Engineer: The target is a DUF86 domain-containing protein, or possibly one domain of it: MSFADLDYVRHILDETRYLQTASAGLEQTKFIRDETLRRAFVRSIGIIGEAARHVSEQFQNKYPAIEWRSMAGMRNRLIHNYLGVDYDIVWDVVTNKVPALRNELERVLQQESRTQRDG

The starting nanobody, numbered sequentially along its chain, is: EVQLVESGGGLVQTGDSLRLSCAASGSTTSGDTMAWFRQAPGKQRELVARVYSTGTAEYADFAKVRFTISRDTAKQTVYLQMSSLRPEDTAVYYCAVYRFADRYWGQGTQVTVSS

Backbone model:
Amino acid sequence: MSFADLDYVRHILDETRYLQTASAGLEQTKFIRDETLRRAFVRSIGIIGEAARHVSEQFQNKYPAIEWRSMAGMRNRLIHNYLGVDYDIVWDVVTNKVPALRNELERVLQQESRTQRDG
Amino acid sequence: EVQLVESGGGLVQTGDSLRLSCAASGSTTSGDTMAWFRQAPGKQRELVARVYSTGTAEYADFAKVRFTISRDTAKQTVYLQMSSLRPEDTAVYYCAVYRFADRYWGQGTQVTVSS
Repeated sequence: MSFADLDYVRHILDETRYLQTASAGLEQTKFIRDETLRRAFVRSIGIIGEAARHVSEQFQNKYPAIEWRSMAGMRNRLIHNYLGVDYDIVWDVVTNKVPALRNELERVLQQESRTQRDG
Repeated sequence: EVQLVESGGGLVQTGDSLRLSCAASGSTTSGDTMAWFRQAPGKQRELVARVYSTGTAEYADFAKVRFTISRDTAKQTVYLQMSSLRPEDTAVYYCAVYRFADRYWGQGTQVTVSS
């Protein structure tokens, strides 16, 4: 495992923490109407996707329960959509996927930290 | 590759009930949100209801009283119980599953409500 992989995981975690905090207590109708927040969420999801794209295949294979390929494609699908961003999909990612992803990556980071210290 | 197969549509009369089913297969997980949408002729496809991995459901305003979404996680199946059907509920009903920045659709099942 390289330190680069763990750095990308930490970047993903930072973004998931922001998304969970910023979406806490938020209703979808208010999210749809908040142009600034919508753009911030899309940017954060894009950062998650970019970081996931750089995580090595070896690291991805060690943690196959994490949907690395699905995350890696997010930036292109969201940012390059001619017809505008589908904020229903953004809402699902932030409210349904991000909490589980954060929990999984926190566990991964804790496990990798123990391995690095023992080595 | 997710495959979604809807069933349970048909021709019914005003006031009838119908239960739609959608079985998901392929690369899906219990963590995926599942939903029902509908599309009447000449109209845009619209959300009817969705159910998150937590079991929490959300409904469009027109569906809140008359429709119930539920899921059977073991079967990877989502249901839509429709009651007190009206002619304006006539539409093709589509199942959807959400996967990170993607939304997959079934082929749809026709519901026709006669007066």

Analyst: Every structure and binding outcome here is a computed prediction, with no assay behind it.

Engineer: The first trial is Y98H, in the binder's CDR3. Is binding to the target worse or better?

Analyst: Far worse, by prediction. In the starting design, Y98 hydrogen bonds to the target's D88 and rests against both D88 and D92. With histidine, the complex cannot be modelled with confidence. The shorter side chain probably fails to reproduce tyrosine's combination of a broad ring and a distant hydroxyl. The starting design remains the current lead.

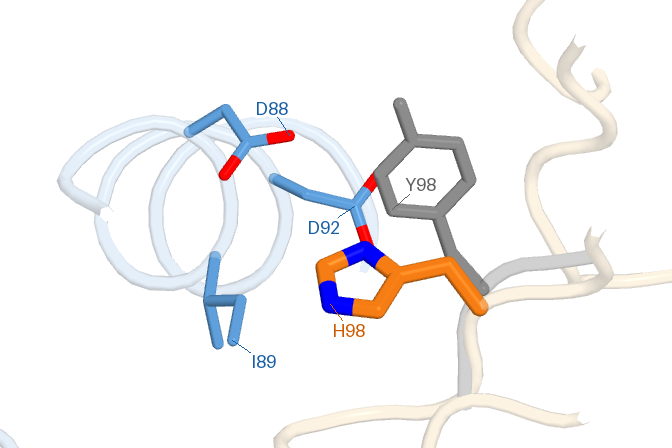
Y98H is shown near target D88, I89 and D92, with the old side chain gray, the new one orange and the target's residues blue. These views use one predicted model apiece and draw its polar contacts as dashes; a bond that most other predictions lack is treated as absent in the text.

Engineer: Can I order E58M, in CDR2, without worrying about losing binding?

Analyst: No, binding is predicted to drop. E58 only grazes the target's Q28 and W91, and the methionine variant has no reliable placement. Such light contact explains little, though a charged, polar side chain may suit this edge of the interface better than a greasy one. E58 stays.

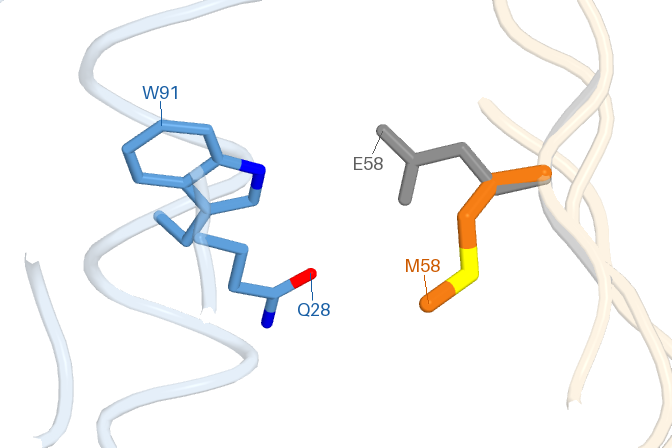
E58M is laid onto the earlier design's pose, beside target Q28 and W91.

Engineer: Is R103T, in CDR3, a neutral change as far as binding goes?

Analyst: No, it is predicted to be highly detrimental. R103 forms salt bridges with the target's D86 and D88 and lies against I89. The threonine version yields no trustworthy complex. Arginine can reach two carboxylates while its long stem covers a hydrophobic neighbour, and a short, uncharged threonine presumably cannot do the same. The arginine is kept.

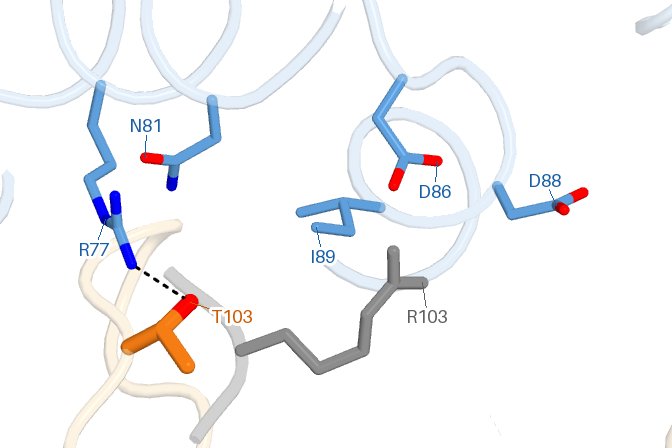
R103T is shown with target R77, N81, D86, D88 and I89.

Engineer: Back at binder position 58, is E58V a gain-of-affinity substitution?

Analyst: No, it reduces predicted affinity. Valine replaces glutamate's faint contact with target Q28 and W91, and the binding arrangement becomes uncertain. Both a flexible and a branched hydrophobic residue now fare worse here, which suggests that glutamate's charge or polarity matters more than its sparse contacts imply. The current lead is unchanged.

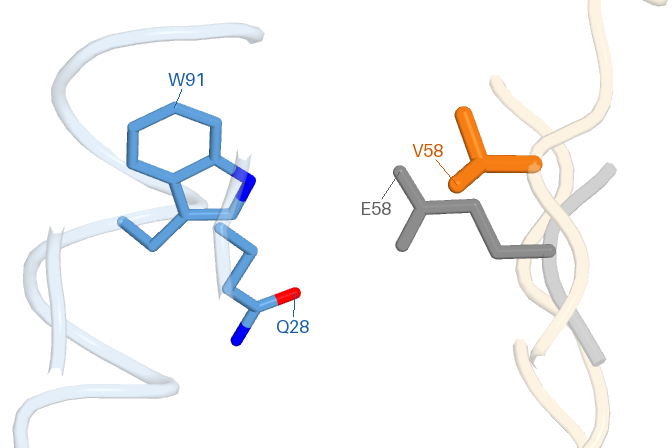
E58V is shown beside target Q28 and W91.

Engineer: Tell me what Y98R, in CDR3, does to affinity for the target.

Analyst: It lowers predicted affinity sharply. A positive charge might seem a natural partner for the target's D88 and D92, yet no dependable complex emerges. Taken with histidine, this suggests that the site needs tyrosine's particular shape, with the ring lying on those residues and the hydroxyl placed to bond with D88. Y98 stays.

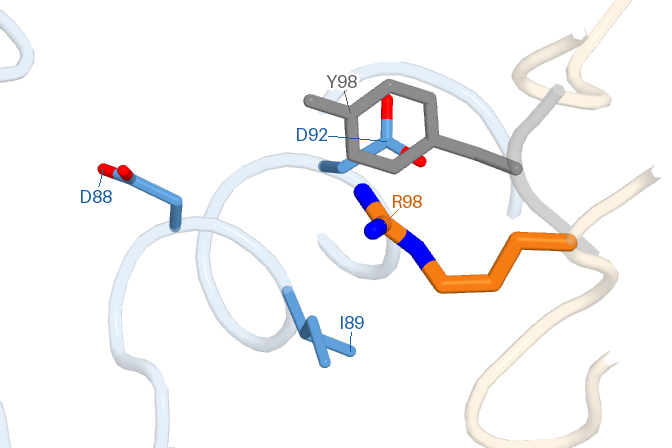
Y98R is shown with target D88, I89 and D92.

Engineer: Is binding worse or better with R99P, next along CDR3?

Analyst: Worse, as modelled. R99 makes a salt bridge with the target's E67, while the proline variant cannot be placed with any assurance. Proline removes the charge, but it also restricts the backbone and lacks an amide hydrogen, so it may distort the loop. This trial alone cannot separate those effects. The substitution is dropped.

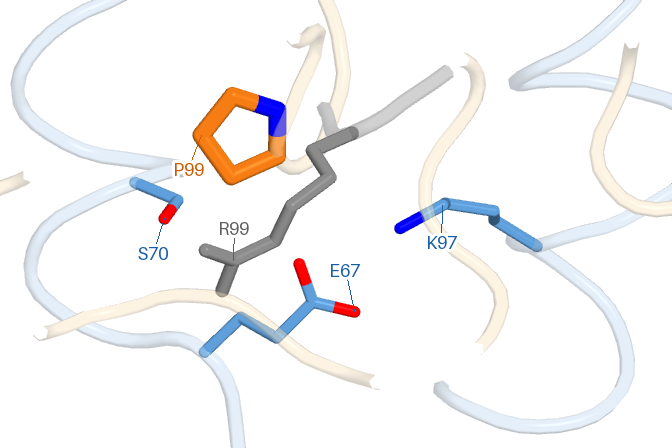
R99P is shown near target E67, S70 and K97.

Engineer: Can I order T33H, in CDR1, and expect to keep binding?

Analyst: No, the prediction is a steep drop. T33 hydrogen bonds to the target's D92 and N96, both on a helix, and histidine leaves the complex poorly defined. Histidine can form hydrogen bonds too, so the likelier difficulty is fitting its ring where a small hydroxyl-bearing side chain sits. The current lead stands.

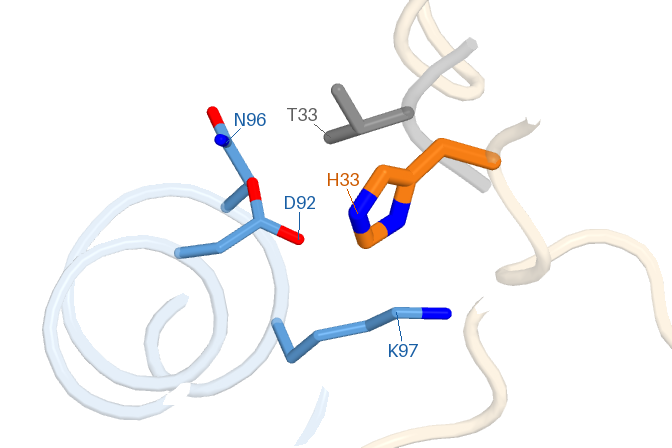
T33H is shown with target D92, N96 and K97.

Engineer: Is A57L, in CDR2, neutral for binding?

Analyst: No, it is computed to be very detrimental. A57 has no consistent contact with the target, and the leucine variant gives no credible bound structure. The contacts do not explain this. Extra bulk might disturb the shape of CDR2, but that is a guess. Alanine is retained.

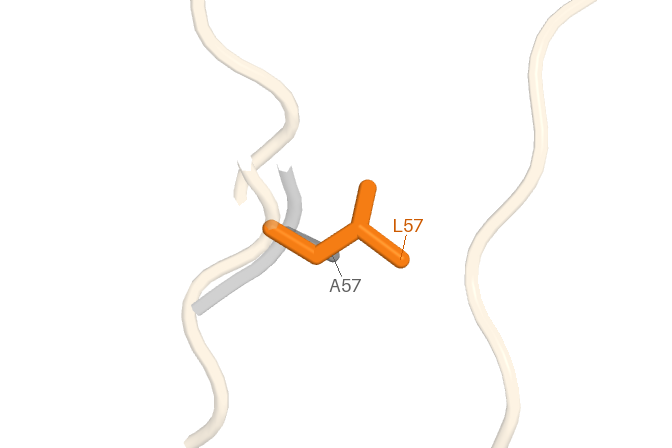
A57L is laid onto the earlier design's pose, with no target residue close enough to be drawn.

Engineer: Is T33S, in CDR1, a gain-of-affinity substitution?

Analyst: Yes, predicted affinity improves greatly. Serine keeps both of threonine's hydrogen bonds, to target D92 and N96. Elsewhere, the binder's D102 stops packing against target R77, so the contacts do not account for the gain. Shedding a methyl group may let the hydroxyl settle more comfortably in a tight space, which would also fit the histidine result. The S33 design becomes the current lead.

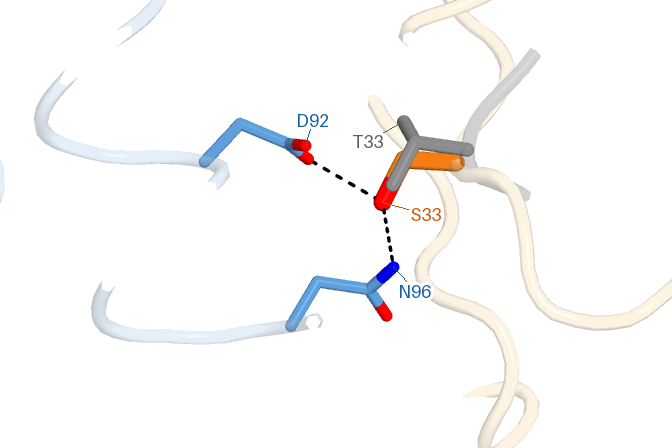
T33S is shown with target D92 and N96.

Engineer: On that background, tell me what D32Y, also in CDR1, does to affinity.

Analyst: It cuts predicted affinity severely. D32 forms a salt bridge with the target's K97, and with tyrosine there is no convincing model of the complex. A large neutral ring cannot supply that charge pairing and may also crowd the site. D32 stays.

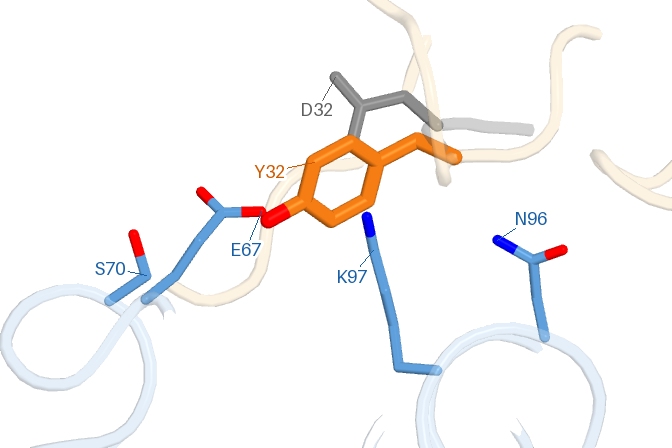
D32Y is laid onto the earlier design's pose, near target E67, S70, N96 and K97.

Engineer: Is binding to the target worse or better with F100W, in CDR3?

Analyst: Better, according to the prediction. F100 nestles among the target's E67, S70, M71, M74 and K97. Tryptophan keeps all of those, reaches V93 and L101 as well, and adds a hydrogen bond to E67. The binder's R99 also gains a hydrogen bond to target S70. The larger ring seems to fill this partly hydrophobic pocket more completely, while its NH offers a donor that phenylalanine lacks. W100 joins S33 in the current lead.

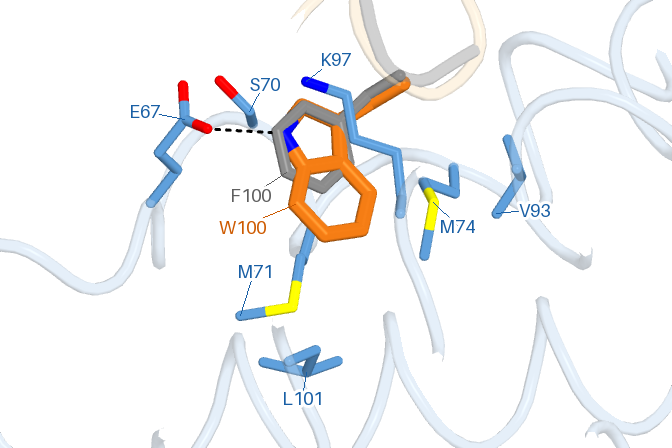
F100W is shown among target E67, S70, M71, M74, V93, K97 and L101.

Engineer: Can I order D102E, further along CDR3, without worrying about losing binding?

Analyst: Yes, predicted binding holds about steady. Glutamate, like aspartate, lies against the target's R77 and forms a salt bridge with it. The binder's W100 gains a backbone hydrogen bond to R77, while its A101 loses contact with that residue. The long, flexible arginine can apparently meet a carboxylate at either length. With no clear advantage, the current lead keeps D102.

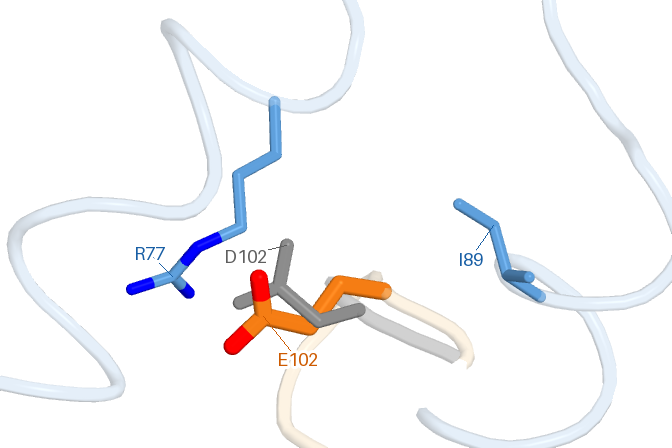
D102E is shown with target R77 and I89.

Engineer: Is D32E, in CDR1, a neutral change?

Analyst: No, it carries a large predicted penalty. D32 pairs with target K97, despite sitting near the like-charged E67, whereas glutamate only brushes N96 and K97. The binder's R99 also shifts, losing its salt bridge to target E67, its hydrogen bond to S70 and its proximity to K97. Keeping the charge is not enough. Together with tyrosine, this suggests that the position needs a carboxylate at aspartate's short reach, so D32 remains.

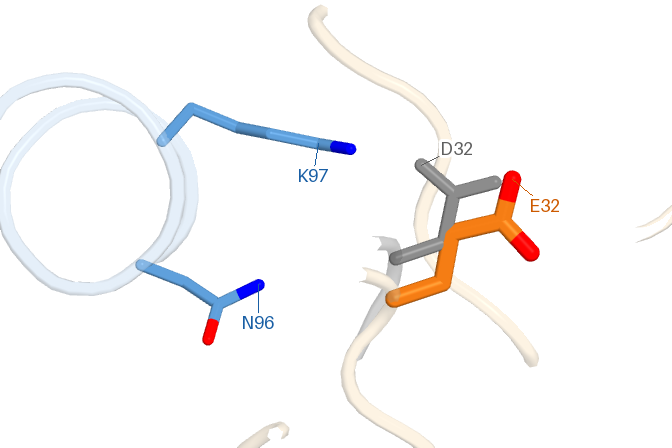
D32E is shown with target N96 and K97.

Engineer: Is R99Q, in CDR3, a gain-of-affinity substitution?

Analyst: No, predicted affinity is essentially unchanged. R99 has a salt bridge to target E67 and a hydrogen bond to S70, but also sits near the positive K97. Glutamine makes no lasting contact with the target, so lost attraction and relieved repulsion may roughly cancel. Since the charge is dispensable, proline's earlier penalty more likely comes from the backbone. The current lead keeps R99.

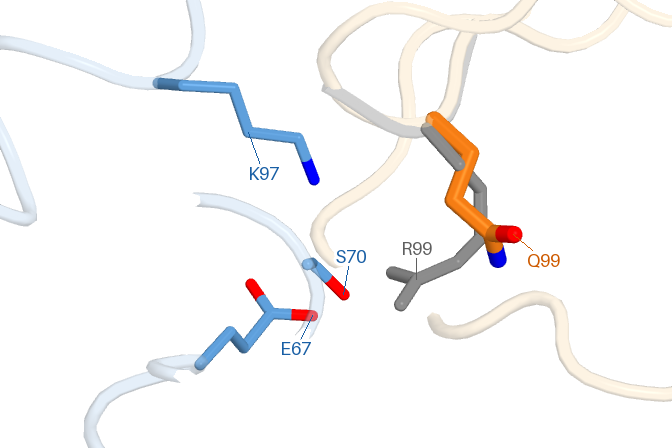
R99Q is shown near target E67, S70 and K97.

Engineer: Tell me what Y52R, in CDR2, does to affinity for the target.

Analyst: It raises predicted affinity. Y52 hydrogen bonds to target W91 and leans on N96. Arginine gives up that bond and lies along both T95 and N96, while the binder's E58 now hydrogen bonds to W91. Binder D32 moves clear of the like-charged target E67, though S33 loses its bond to target N96 and R99 its salt bridge to E67. Arginine makes no salt bridge to the target, so the benefit may come from broader packing and this rearrangement. R52 enters the current lead.

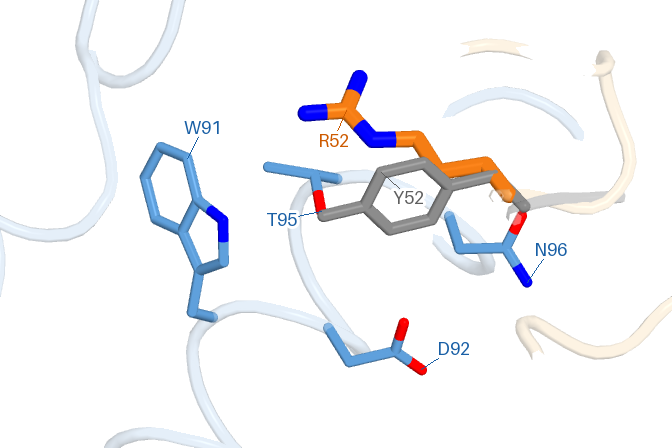
Y52R is shown with target W91, D92, T95 and N96.

Engineer: Is binding worse or better with D102G, in CDR3?

Analyst: Worse, by prediction. The salt bridge from D102 to target R77 disappears, leaving glycine in only marginal contact with I89. Since glutamate is tolerated, the negative charge is probably what counts, although glycine may also loosen the loop. D102 stays.

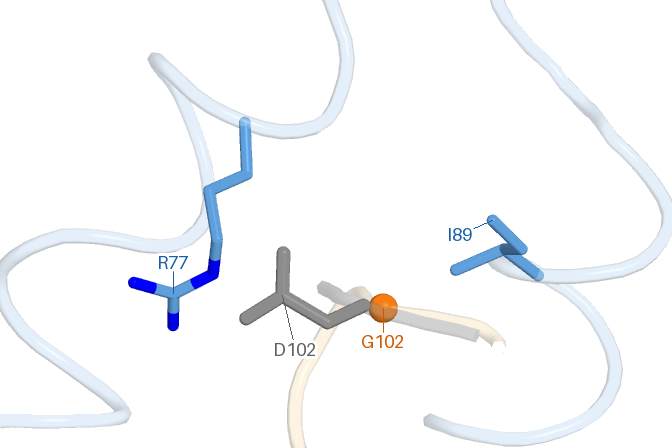
D102G is shown with target R77 and I89.

Engineer: Which design comes out best overall?

Analyst: The one carrying T33S, Y52R and F100W. It is predicted to bind far better than the start, with a confidently modelled interface: EVQLVESGGGLVQTGDSLRLSCAASGSTTSGDSMAWFRQAPGKQRELVARVRSTGTAEYADFAKVRFTISRDTAKQTVYLQMSSLRPEDTAVYYCAVYRWADRYWGQGTQVTVSS

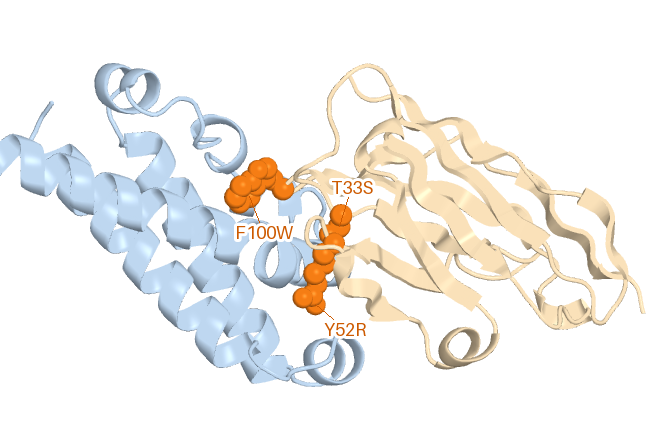
The whole final complex is shown with the target pale blue, the binder pale orange and the side chains that differ from the start as orange spheres.

Engineer: What does this target want from a binder?

Analyst: The predictions favor a large aromatic anchor surrounded by well-placed polar groups on a mostly helical surface. In CDR3, tryptophan at 100 fills the pocket lined by target M71, M74, V93 and L101 and bonds to E67. Tyrosine at 98 and arginine at 103 serve the acidic patch around target D88, and either aspartate or glutamate at 102 pairs with target R77.

In CDR1, they favor aspartate at 32 for target K97 and a small serine at 33 for target D92. In CDR2, they favor arginine at 52 along target T95 and N96, and glutamate at 58 beside target W91. Binder G31, R50, S53 and A101 also make contact, but no trial tests them.

The predictions argue against longer side chains at binder positions 32 and 33, histidine or arginine at 98, threonine at 103, leucine at 57 and hydrophobic replacements at 58. They also disfavor glycine at 102 and proline at 99, although 99 tolerates glutamine. A matching charge appears to help only when the side chain's length and shape also fit.